Researcher: The surface to cover on this target, the copper resistance protein NlpE from Cytophagales, is mostly a face of strands. Threonine and serine hydroxyls line much of it, a methionine-rich greasy patch sits at one side, and a few charged side chains stand between them. The binder is a minibinder of 81 residues.
Target sequence: MSCFLLLAAYGLTYGQLTTLFPPATAGYKPVGKPDCTSMNMAGLPPMNTCSQKYSNGKQIITISLTEYPKGNPTMVDYGAGGNRQGDDPSAGAHSYEKLVVGRAKGSVTFMKQTKLATASLTVDNTLLLDVNGANQPDAEAVKALAKALKL
Starting binder sequence: NEEEEEEEVRKALRLAPSLNLEPAYRLVKLAKKEGVSKEDLKQFKKFLERALKQYKESDNKEQQKAVDLIIKALDKLIKKA

Modelled complex:
Amino acid sequence: MSCFLLLAAYGLTYGQLTTLFPPATAGYKPVGKPDCTSMNMAGLPPMNTCSQKYSNGKQIITISLTEYPKGNPTMVDYGAGGNRQGDDPSAGAHSYEKLVVGRAKGSVTFMKQTKLATASLTVDNTLLLDVNGANQPDAEAVKALAKALKL
Amino acid sequence: NEEEEEEEVRKALRLAPSLNLEPAYRLVKLAKKEGVSKEDLKQFKKFLERALKQYKESDNKEQQKAVDLIIKALDKLIKKA
């Protein structure tokens, strides 16, 4: 008798987060092992997070994935109040582009003065994805890495 | 003074957009509401300190500032717990 086990998981386990990291992309390749940790405190939503550094030999882009297996109720407030907040005039000159990668939605932002490129995406209230690059010439490498996430 | 703290954090987050840092600050506020123990708050602080170290290693100055402010908010809570 052979049963196909269907995992009806709405979230990802610790080890499953690392499967989402892209291969070498846009001249950036992974450096070191993923750095993973979890937090489980009474009265707060449980959380798993993994990060992976990428380098092109000069700059570092870091991908951070955070999962809330039971959801994060503060994300409901966060989503209702400011999904894709990156157009604040007080933040100075920047570019902003909406981005969809599989089920993940968000934006990529480039802060022209500081040369910070960030892609930030969410899947419902259970998964947050940040791709952060300091000292970037534009948003393109960060955007490429975000699009290569194995969502 | 809590209103000034939140405004300072929000200003830093506008310069360093991150969906991981804004929920982290909301979790600090939730921990205050739920009366999370001093021991657990210190574990939360260690979690944030790991993030700070990662931002320093990656030269993410704006994220460093934002997470440092969130840690300061958490420190006030730890003192009262």

Modeller: Helices 2 and 3 of the binder do most of the covering. F44 and F47 sit on the target's methionines M39, M41 and M47, R50 pairs with D35, and E57 with K53. Helix 2 runs along the target's T74, Y78, L128 and D130. Structures and outcomes alike are computed: everything here is a predicted change in binding, and none of it has been measured.

Researcher: Start with S58, in the loop before helix 4. It packs on the target's I60 and hydrogen-bonds to T62. How does S58V change affinity for the target?

Modeller: Probably lowers it, by a plain margin, so the parent stays. V58 still packs on I60, but the hydrogen bond to T62 goes, and the neighbouring D59 loses its own to N135. Valine has no hydroxyl to offer T62, which is the likely reason.

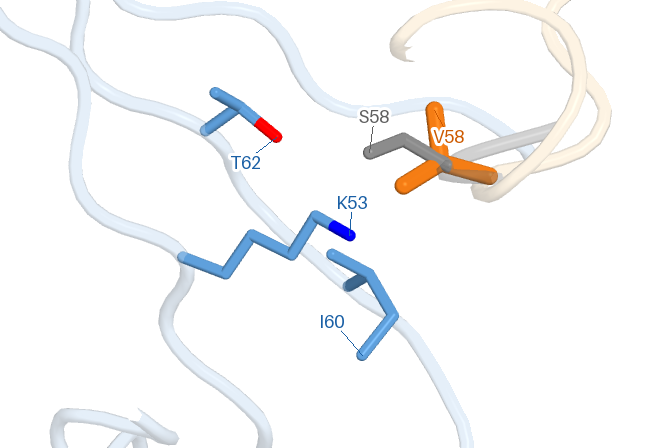
Close-up of S58V with target residues K53, I60 and T62; the old side chain is gray, the new one orange and the target's residues blue. Here and below, any dashes link polar atoms that lie close in one sampled model; only those that persist from model to model count as bonds in the text.

Researcher: Next, two mutations together. E22 in helix 2 packs on the target's Y78, and E57 in helix 3 forms a salt bridge with K53. What is the net effect on binding when the parent is altered to give E22D + E57A?

Modeller: A large net loss in predicted binding; the parent stays. The model settles on no reliable pose, so there are no new contacts to read. Alanine cannot pair with K53, which may contribute, but the two mutations can't be separated.

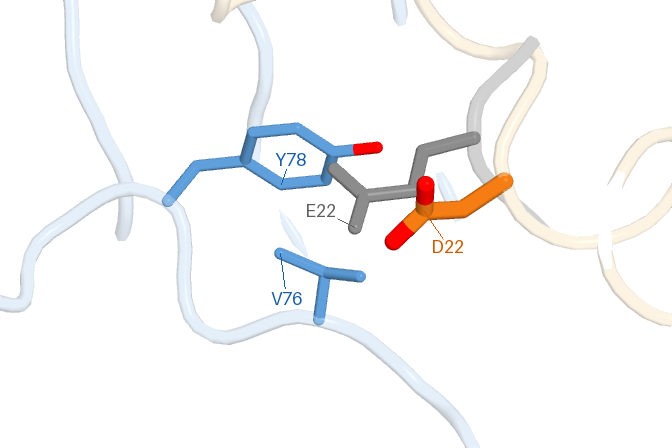
Close-up of E22D with target residues V76 and Y78.

Researcher: R26, in helix 2, reaches the backbone of the target's T74 with a hydrogen bond and packs on T74 and D77. Is R26A bad news for binding?

Modeller: Yes, very bad news by the prediction, and the parent is kept. A26 touches only L44. Nearby, L19 loses its packing on Y78, S120 and L128, while P17 and S18 pick up M111 and T118. Alanine is probably too short, and has no polar group, to replace the arginine at T74.

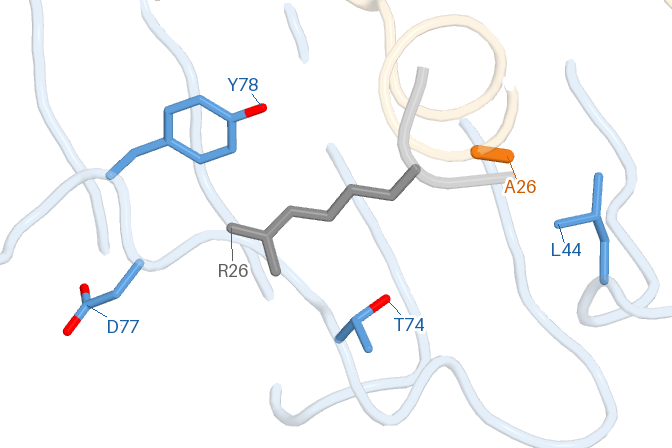
Close-up of R26A with target residues L44, T74, D77 and Y78.

Researcher: E62 in helix 4 packs on the target's T114. How does E62Y change affinity?

Modeller: Probably lowers it, and by a lot, so the parent is unchanged. Y62 still packs on T114. The losses are in helix 2: L19 gives up L128 and its backbone hydrogen bond to D130, and N20 gives up its hydrogen bond to T66. The bulkier ring may disturb the fit, though the contacts don't show how.

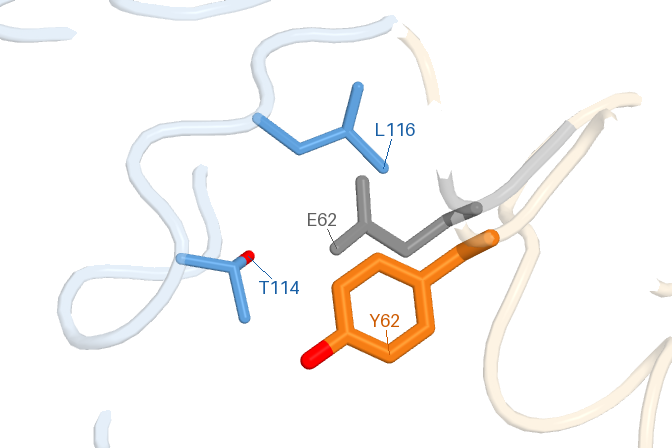
Close-up of E62Y with target residues T114 and L116.

Researcher: Another pair: L27 in helix 2 packs on the target's P45, and Q54 in helix 3 hydrogen-bonds to D35 and S51. What is the net effect of L27K + Q54E?

Modeller: A large net loss, as modelled, and the parent stays. Again no dependable pose emerges. One plausible reason is charge: E54 would bring a negative group towards the already negative D35. K27 also puts a charge where a greasy side chain met a proline, and the blame can't be divided.

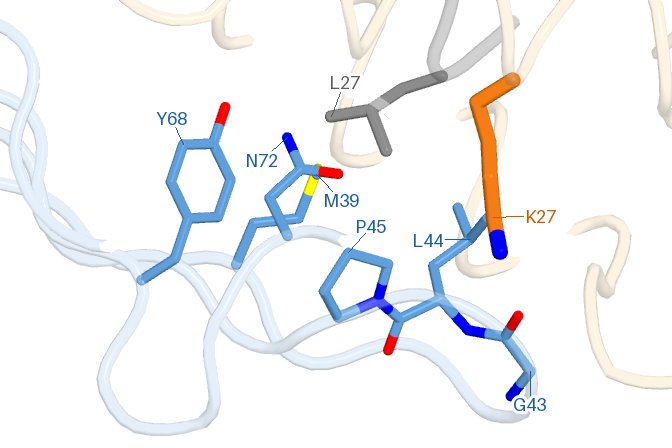
Close-up of L27K, laid onto the earlier design's pose, with target residues M39, G43, L44, P45, Y68 and N72.

Researcher: Then F44, which packs on the target's M39 and M41, and R50, which forms a salt bridge with D35 and packs on T37. Both are in helix 3. Is F44S + R50Q bad news for binding?

Modeller: Yes, seriously bad news in the prediction; the parent remains. No trustworthy pose is found. The pair removes an aromatic ring from the methionines and a positive charge from D35, and either loss could matter. Which matters more is unknown.

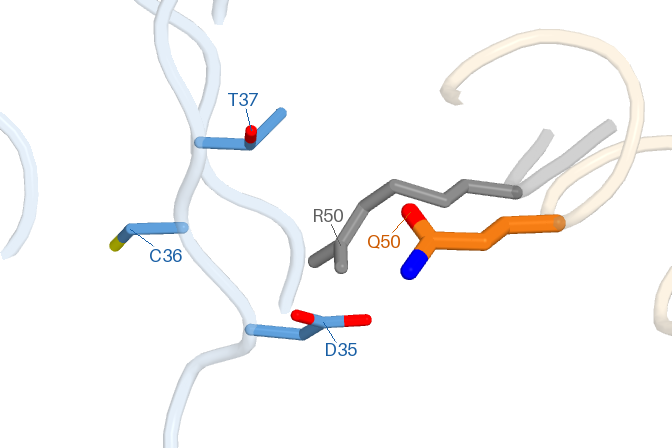
Close-up of R50Q, laid onto the earlier design's pose, with target residues D35, C36 and T37.

Researcher: Back to S58, with its contacts to the target's I60 and T62. How does a longer side chain, S58M, change affinity?

Modeller: Probably lowers it, plainly, so serine stays in the parent. M58 packs on more of the target, namely I60, T62, N132 and G133, yet the hydrogen bond to T62 is gone, and so is D59's to N135. As with valine, the extra greasy surface seems not to repay the lost polar contacts.

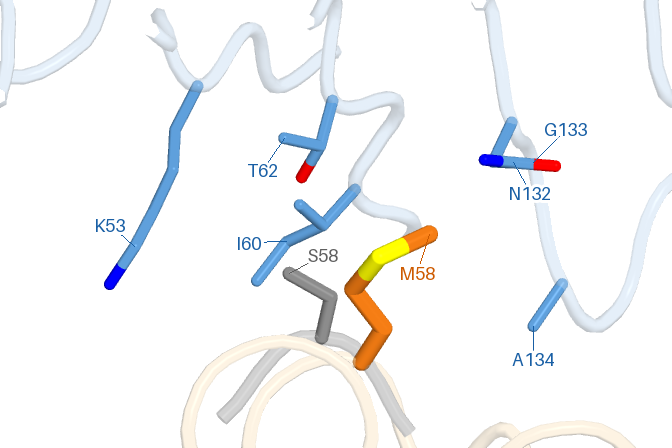
Close-up of S58M with target residues K53, I60, T62, N132, G133 and A134.

Researcher: N20, in helix 2, hydrogen-bonds to the target's T66 and D130 through its side chain, and to D130 through its backbone as well. What is the net effect of N20E?

Modeller: A net gain in predicted binding, a plain one, and N20E becomes the new parent. The contacts don't explain it. E20 keeps only the backbone hydrogen bond to D130, while P17 gains packing on M111 and F44 on L44. Those two gains may help, but that is a guess.

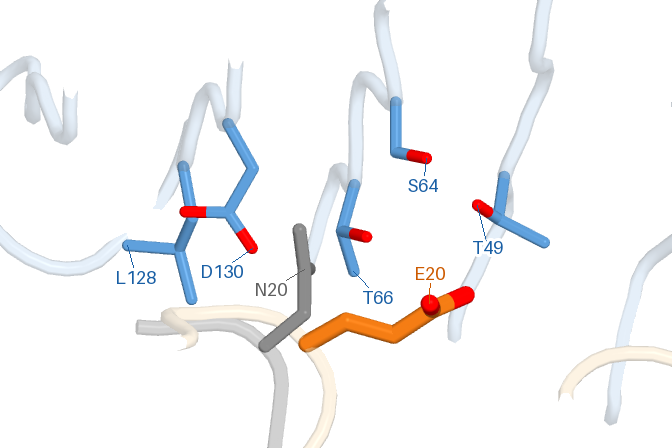
Close-up of N20E with target residues T49, S64, T66, L128 and D130.

Researcher: From that parent, take A31 in helix 2, which only just meets the target's L44, and D40 in helix 3, which packs on M41. Is A31Y + D40I bad news for binding?

Modeller: Yes, very bad news, as computed, and the N20E parent stays. The model finds no convincing pose. Tyrosine is far larger than alanine and may not fit against L44, but D40I changes at the same time, so this is only a suspicion.

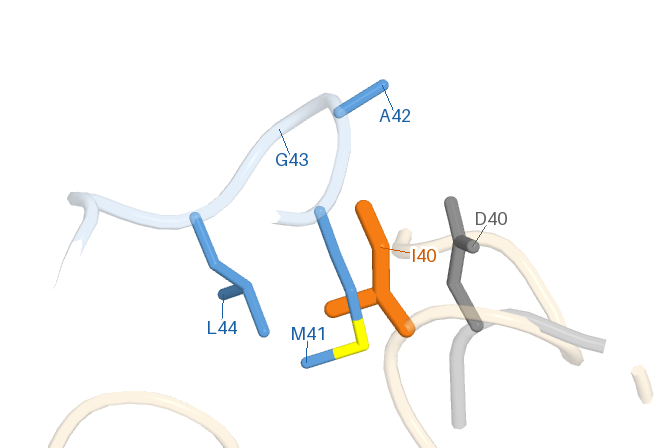
Close-up of D40I, laid onto the earlier design's pose, with target residues M41, A42, G43 and L44.

Researcher: S18, in the loop before helix 2, hydrogen-bonds to the target's D130, and Q54 hydrogen-bonds to D35 and S51. How does S18G + Q54N change affinity?

Modeller: Probably leaves it unchanged, and the parent stays. G18 makes only slight contact with T118, S120 and D130. N54 hydrogen-bonds to S51 and K53 instead. F44 trades M39 for M47, and D40 gains a hydrogen bond to the backbone of G43. Asparagine keeps the amide group of glutamine, which may be why polar contacts survive at 54.

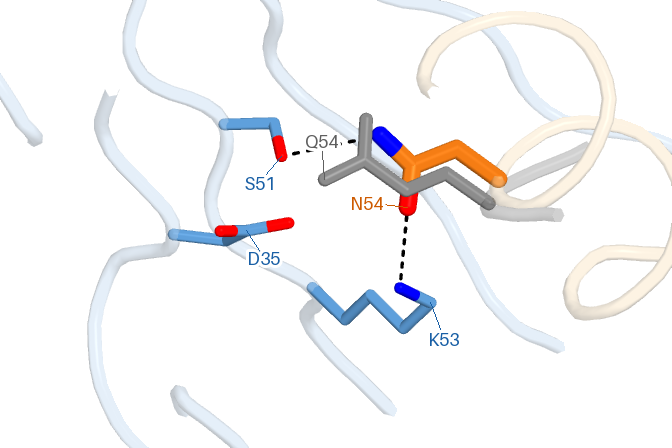
Close-up of Q54N with target residues D35, S51 and K53.

Researcher: In this parent F44 packs on the target's M39, M41 and L44, and S58 packs on I60. What is the net effect of F44M + S58A?

Modeller: A large net loss in predicted binding, so neither mutation is carried forward. M44 keeps M39 and M41 but drops L44, and A58 still touches I60. Elsewhere, S18 loses its hydrogen bond to D130. Methionine is greasy but has no aromatic ring, a possible reason, though S58A could share the blame.

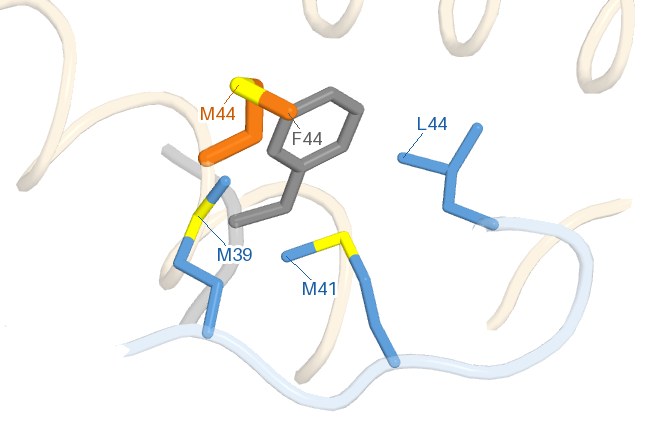
Close-up of F44M with target residues M39, M41 and L44.

Researcher: Q54 alone now, still hydrogen-bonded to the target's D35 and S51. Is Q54P bad news for binding?

Modeller: No, it's good news by the prediction, a plain improvement, and the parent now carries N20E and Q54P. P54 gives up both hydrogen bonds and packs on T62. Meanwhile E20 gains a hydrogen bond to T66 and packing on S64 and D130. That better-placed E20 may be part of the reason; the contacts at 54 alone don't account for it.

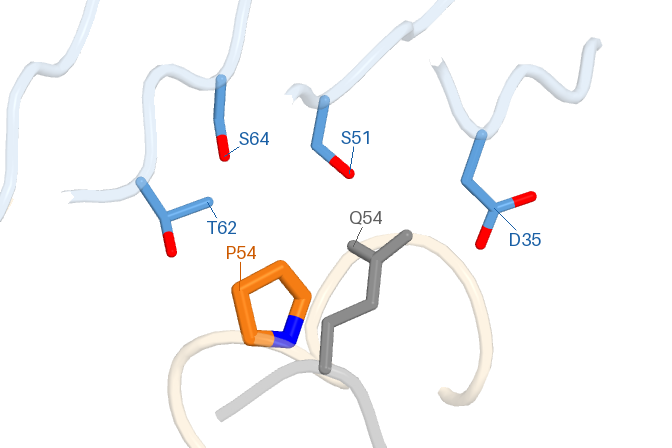
Close-up of Q54P with target residues D35, S51, T62 and S64.

Researcher: And at the same place, where P54 packs on the target's T62, how does P54H change affinity?

Modeller: Probably lowers it, by a large margin; proline stays. The whole pose shifts. H54 packs on D35 and hydrogen-bonds to it, and E57 and S58 gain packing on K53 and I60, but E20 loses T66, S64 and D130. Losing the E20 contacts may matter, though contacts are gained too, so the size of the drop isn't fully explained.

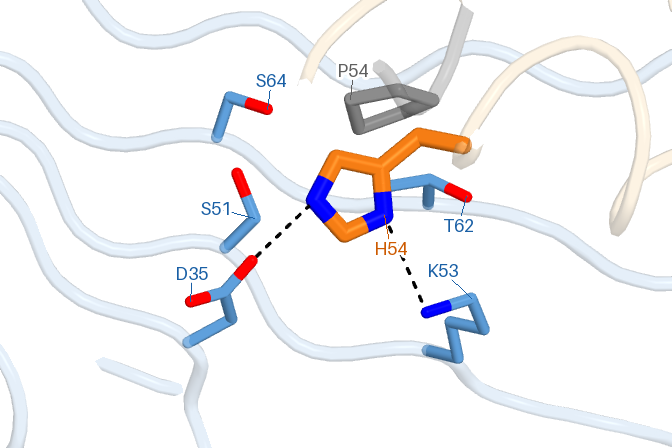
Close-up of P54H with target residues D35, S51, K53, T62 and S64.

Researcher: V36, in the loop before helix 3, packs on the target's G43, and F47 packs on T37, S38, M39, M47 and T49. What is the net effect of V36Q + F47Q?

Modeller: A large net loss, as modelled, and the parent holds. Q36 hydrogen-bonds to the backbone of A42. Q47 hydrogen-bonds to T37 but keeps only M39 of its old packing, and L27 loses M47. A polar side chain probably suits the methionines poorly, though the pair was tested only together.

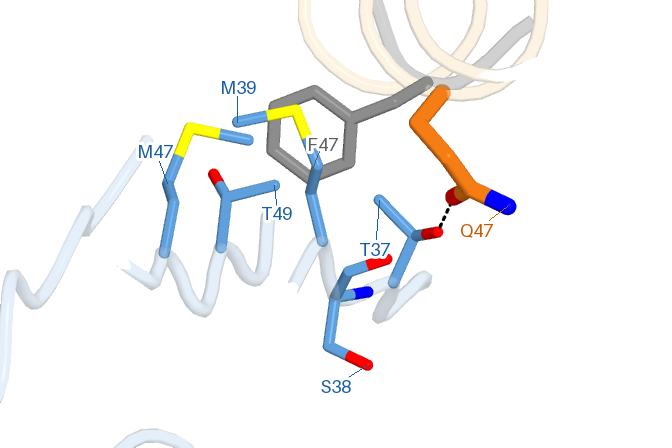
Close-up of F47Q with target residues T37, S38, M39, M47 and T49.

Researcher: P17, in the loop before helix 2, packs on the target's M111 and has a backbone hydrogen bond to T118. P23, in helix 2, packs on L128. Is P17S + P23Q bad news for binding?

Modeller: No, it's good news in the prediction, a plain gain, and both mutations join the parent. S17 keeps the old contacts and adds a side-chain hydrogen bond to T118. Q23 hydrogen-bonds to T74 and packs on M75 and L128. L19 loses its backbone hydrogen bond to D130. New polar groups facing threonines are the likely reason, with the credit shared.

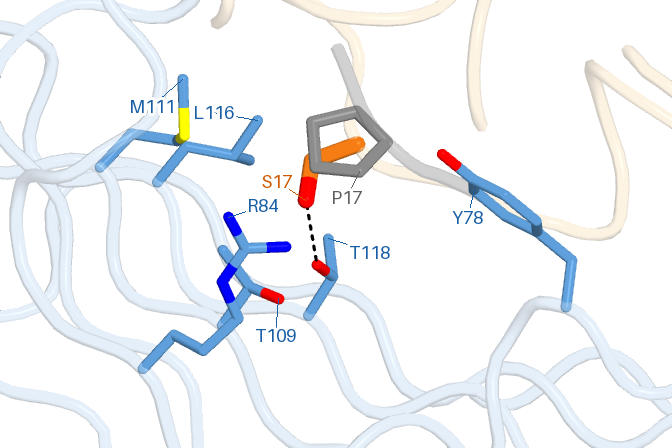
Close-up of P17S with target residues Y78, R84, T109, M111, L116 and T118.

Researcher: L30, in helix 2, packs on the target's L44 and T74. How does L30E change affinity?

Modeller: Probably leaves it unchanged, so the parent keeps leucine. E30 packs on the same two residues, while R26 loses its packing on T74. The carbon chain of glutamate can perhaps stand in for leucine here.

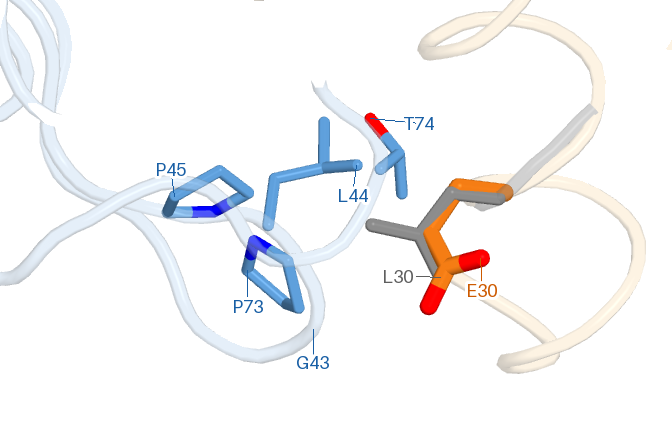
Close-up of L30E with target residues G43, L44, P45, P73 and T74.

Researcher: L15, in helix 1, packs on the target's A91. What is the net effect of L15M?

Modeller: No net effect is predicted, and the parent stays. M15 packs on A91 just as before. Both side chains are greasy and similar in size, which probably explains it.

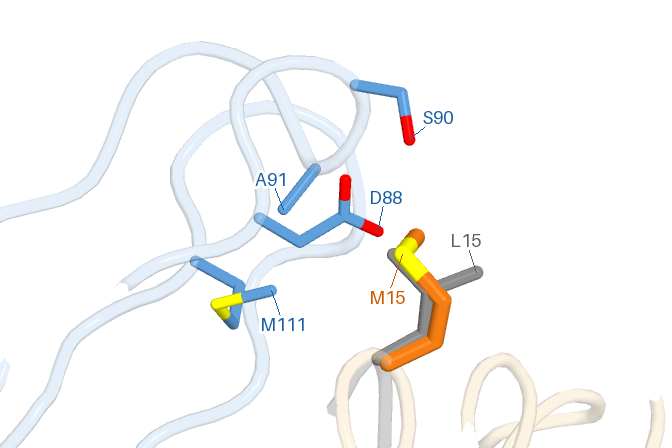
Close-up of L15M with target residues D88, S90, A91 and M111.

Researcher: F47 packs on the target's T37, S38, M39, M47 and T49, and E57 holds its salt bridge with K53. Is F47I + E57W bad news for binding?

Modeller: Neither good nor bad, by the prediction; the parent stays. That is surprising from the contacts, which don't explain it. I47 keeps only M39, W57 finds no lasting partner, and E20 and L27 lose L128 and M47. Only Q43 gains, packing on M41.

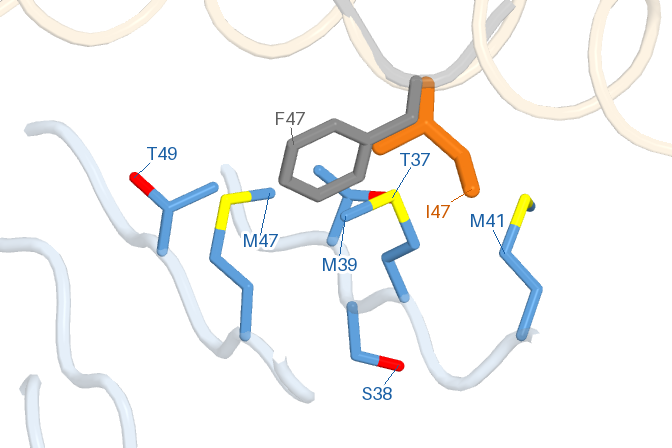
Close-up of F47I with target residues T37, S38, M39, M41, M47 and T49.

Researcher: So which design is the overall best?

Modeller: The parent as it now stands, with N20E, Q54P, P17S and P23Q. It is predicted to bind far better than the starting design.
Final binder sequence: NEEEEEEEVRKALRLASSLELEQAYRLVKLAKKEGVSKEDLKQFKKFLERALKPYKESDNKEQQKAVDLIIKALDKLIKKA

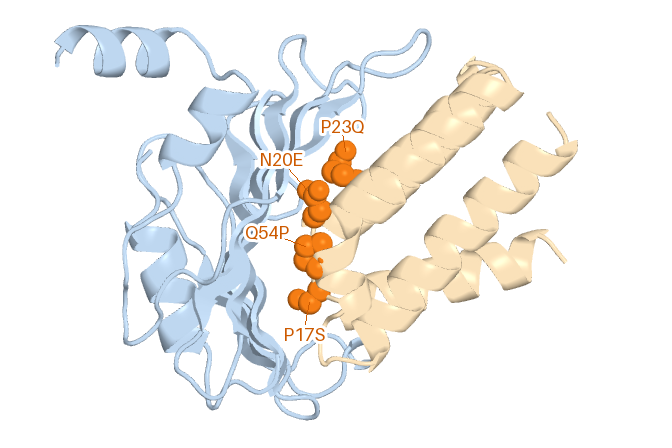
The whole final complex, with the target pale blue, the binder pale orange and the side chains that differ from the start as orange spheres.

Researcher: What does this target want from a binder?

Modeller: The predictions favor a greasy side chain over the methionine patch. At 44 that means phenylalanine, since serine and methionine both came with large losses, each alongside another mutation. At 47 glutamine did badly in a pair, but isoleucine was tolerated in another, so the ring may not be essential there.

Around that patch, polar groups should meet polar partners. R26 at T74 is the clearest case, because its loss was tested alone. Position 58 favors serine over valine or methionine. Glutamate is favored at 20, and serine at 17 with glutamine at 23 as a pair. R50 opposite D35 looks worth keeping, though it was changed only together with F44. The E57 salt bridge is less certain: losing it went with a large drop in one pair and no change in another.

Position 54 favors proline and disfavors histidine; glutamate there is suspect, though tested only with L27K. Avoid tyrosine at 62, and be wary of A31Y with D40I. Positions 15 and 30 look forgiving, since methionine and glutamate there changed nothing in the predictions.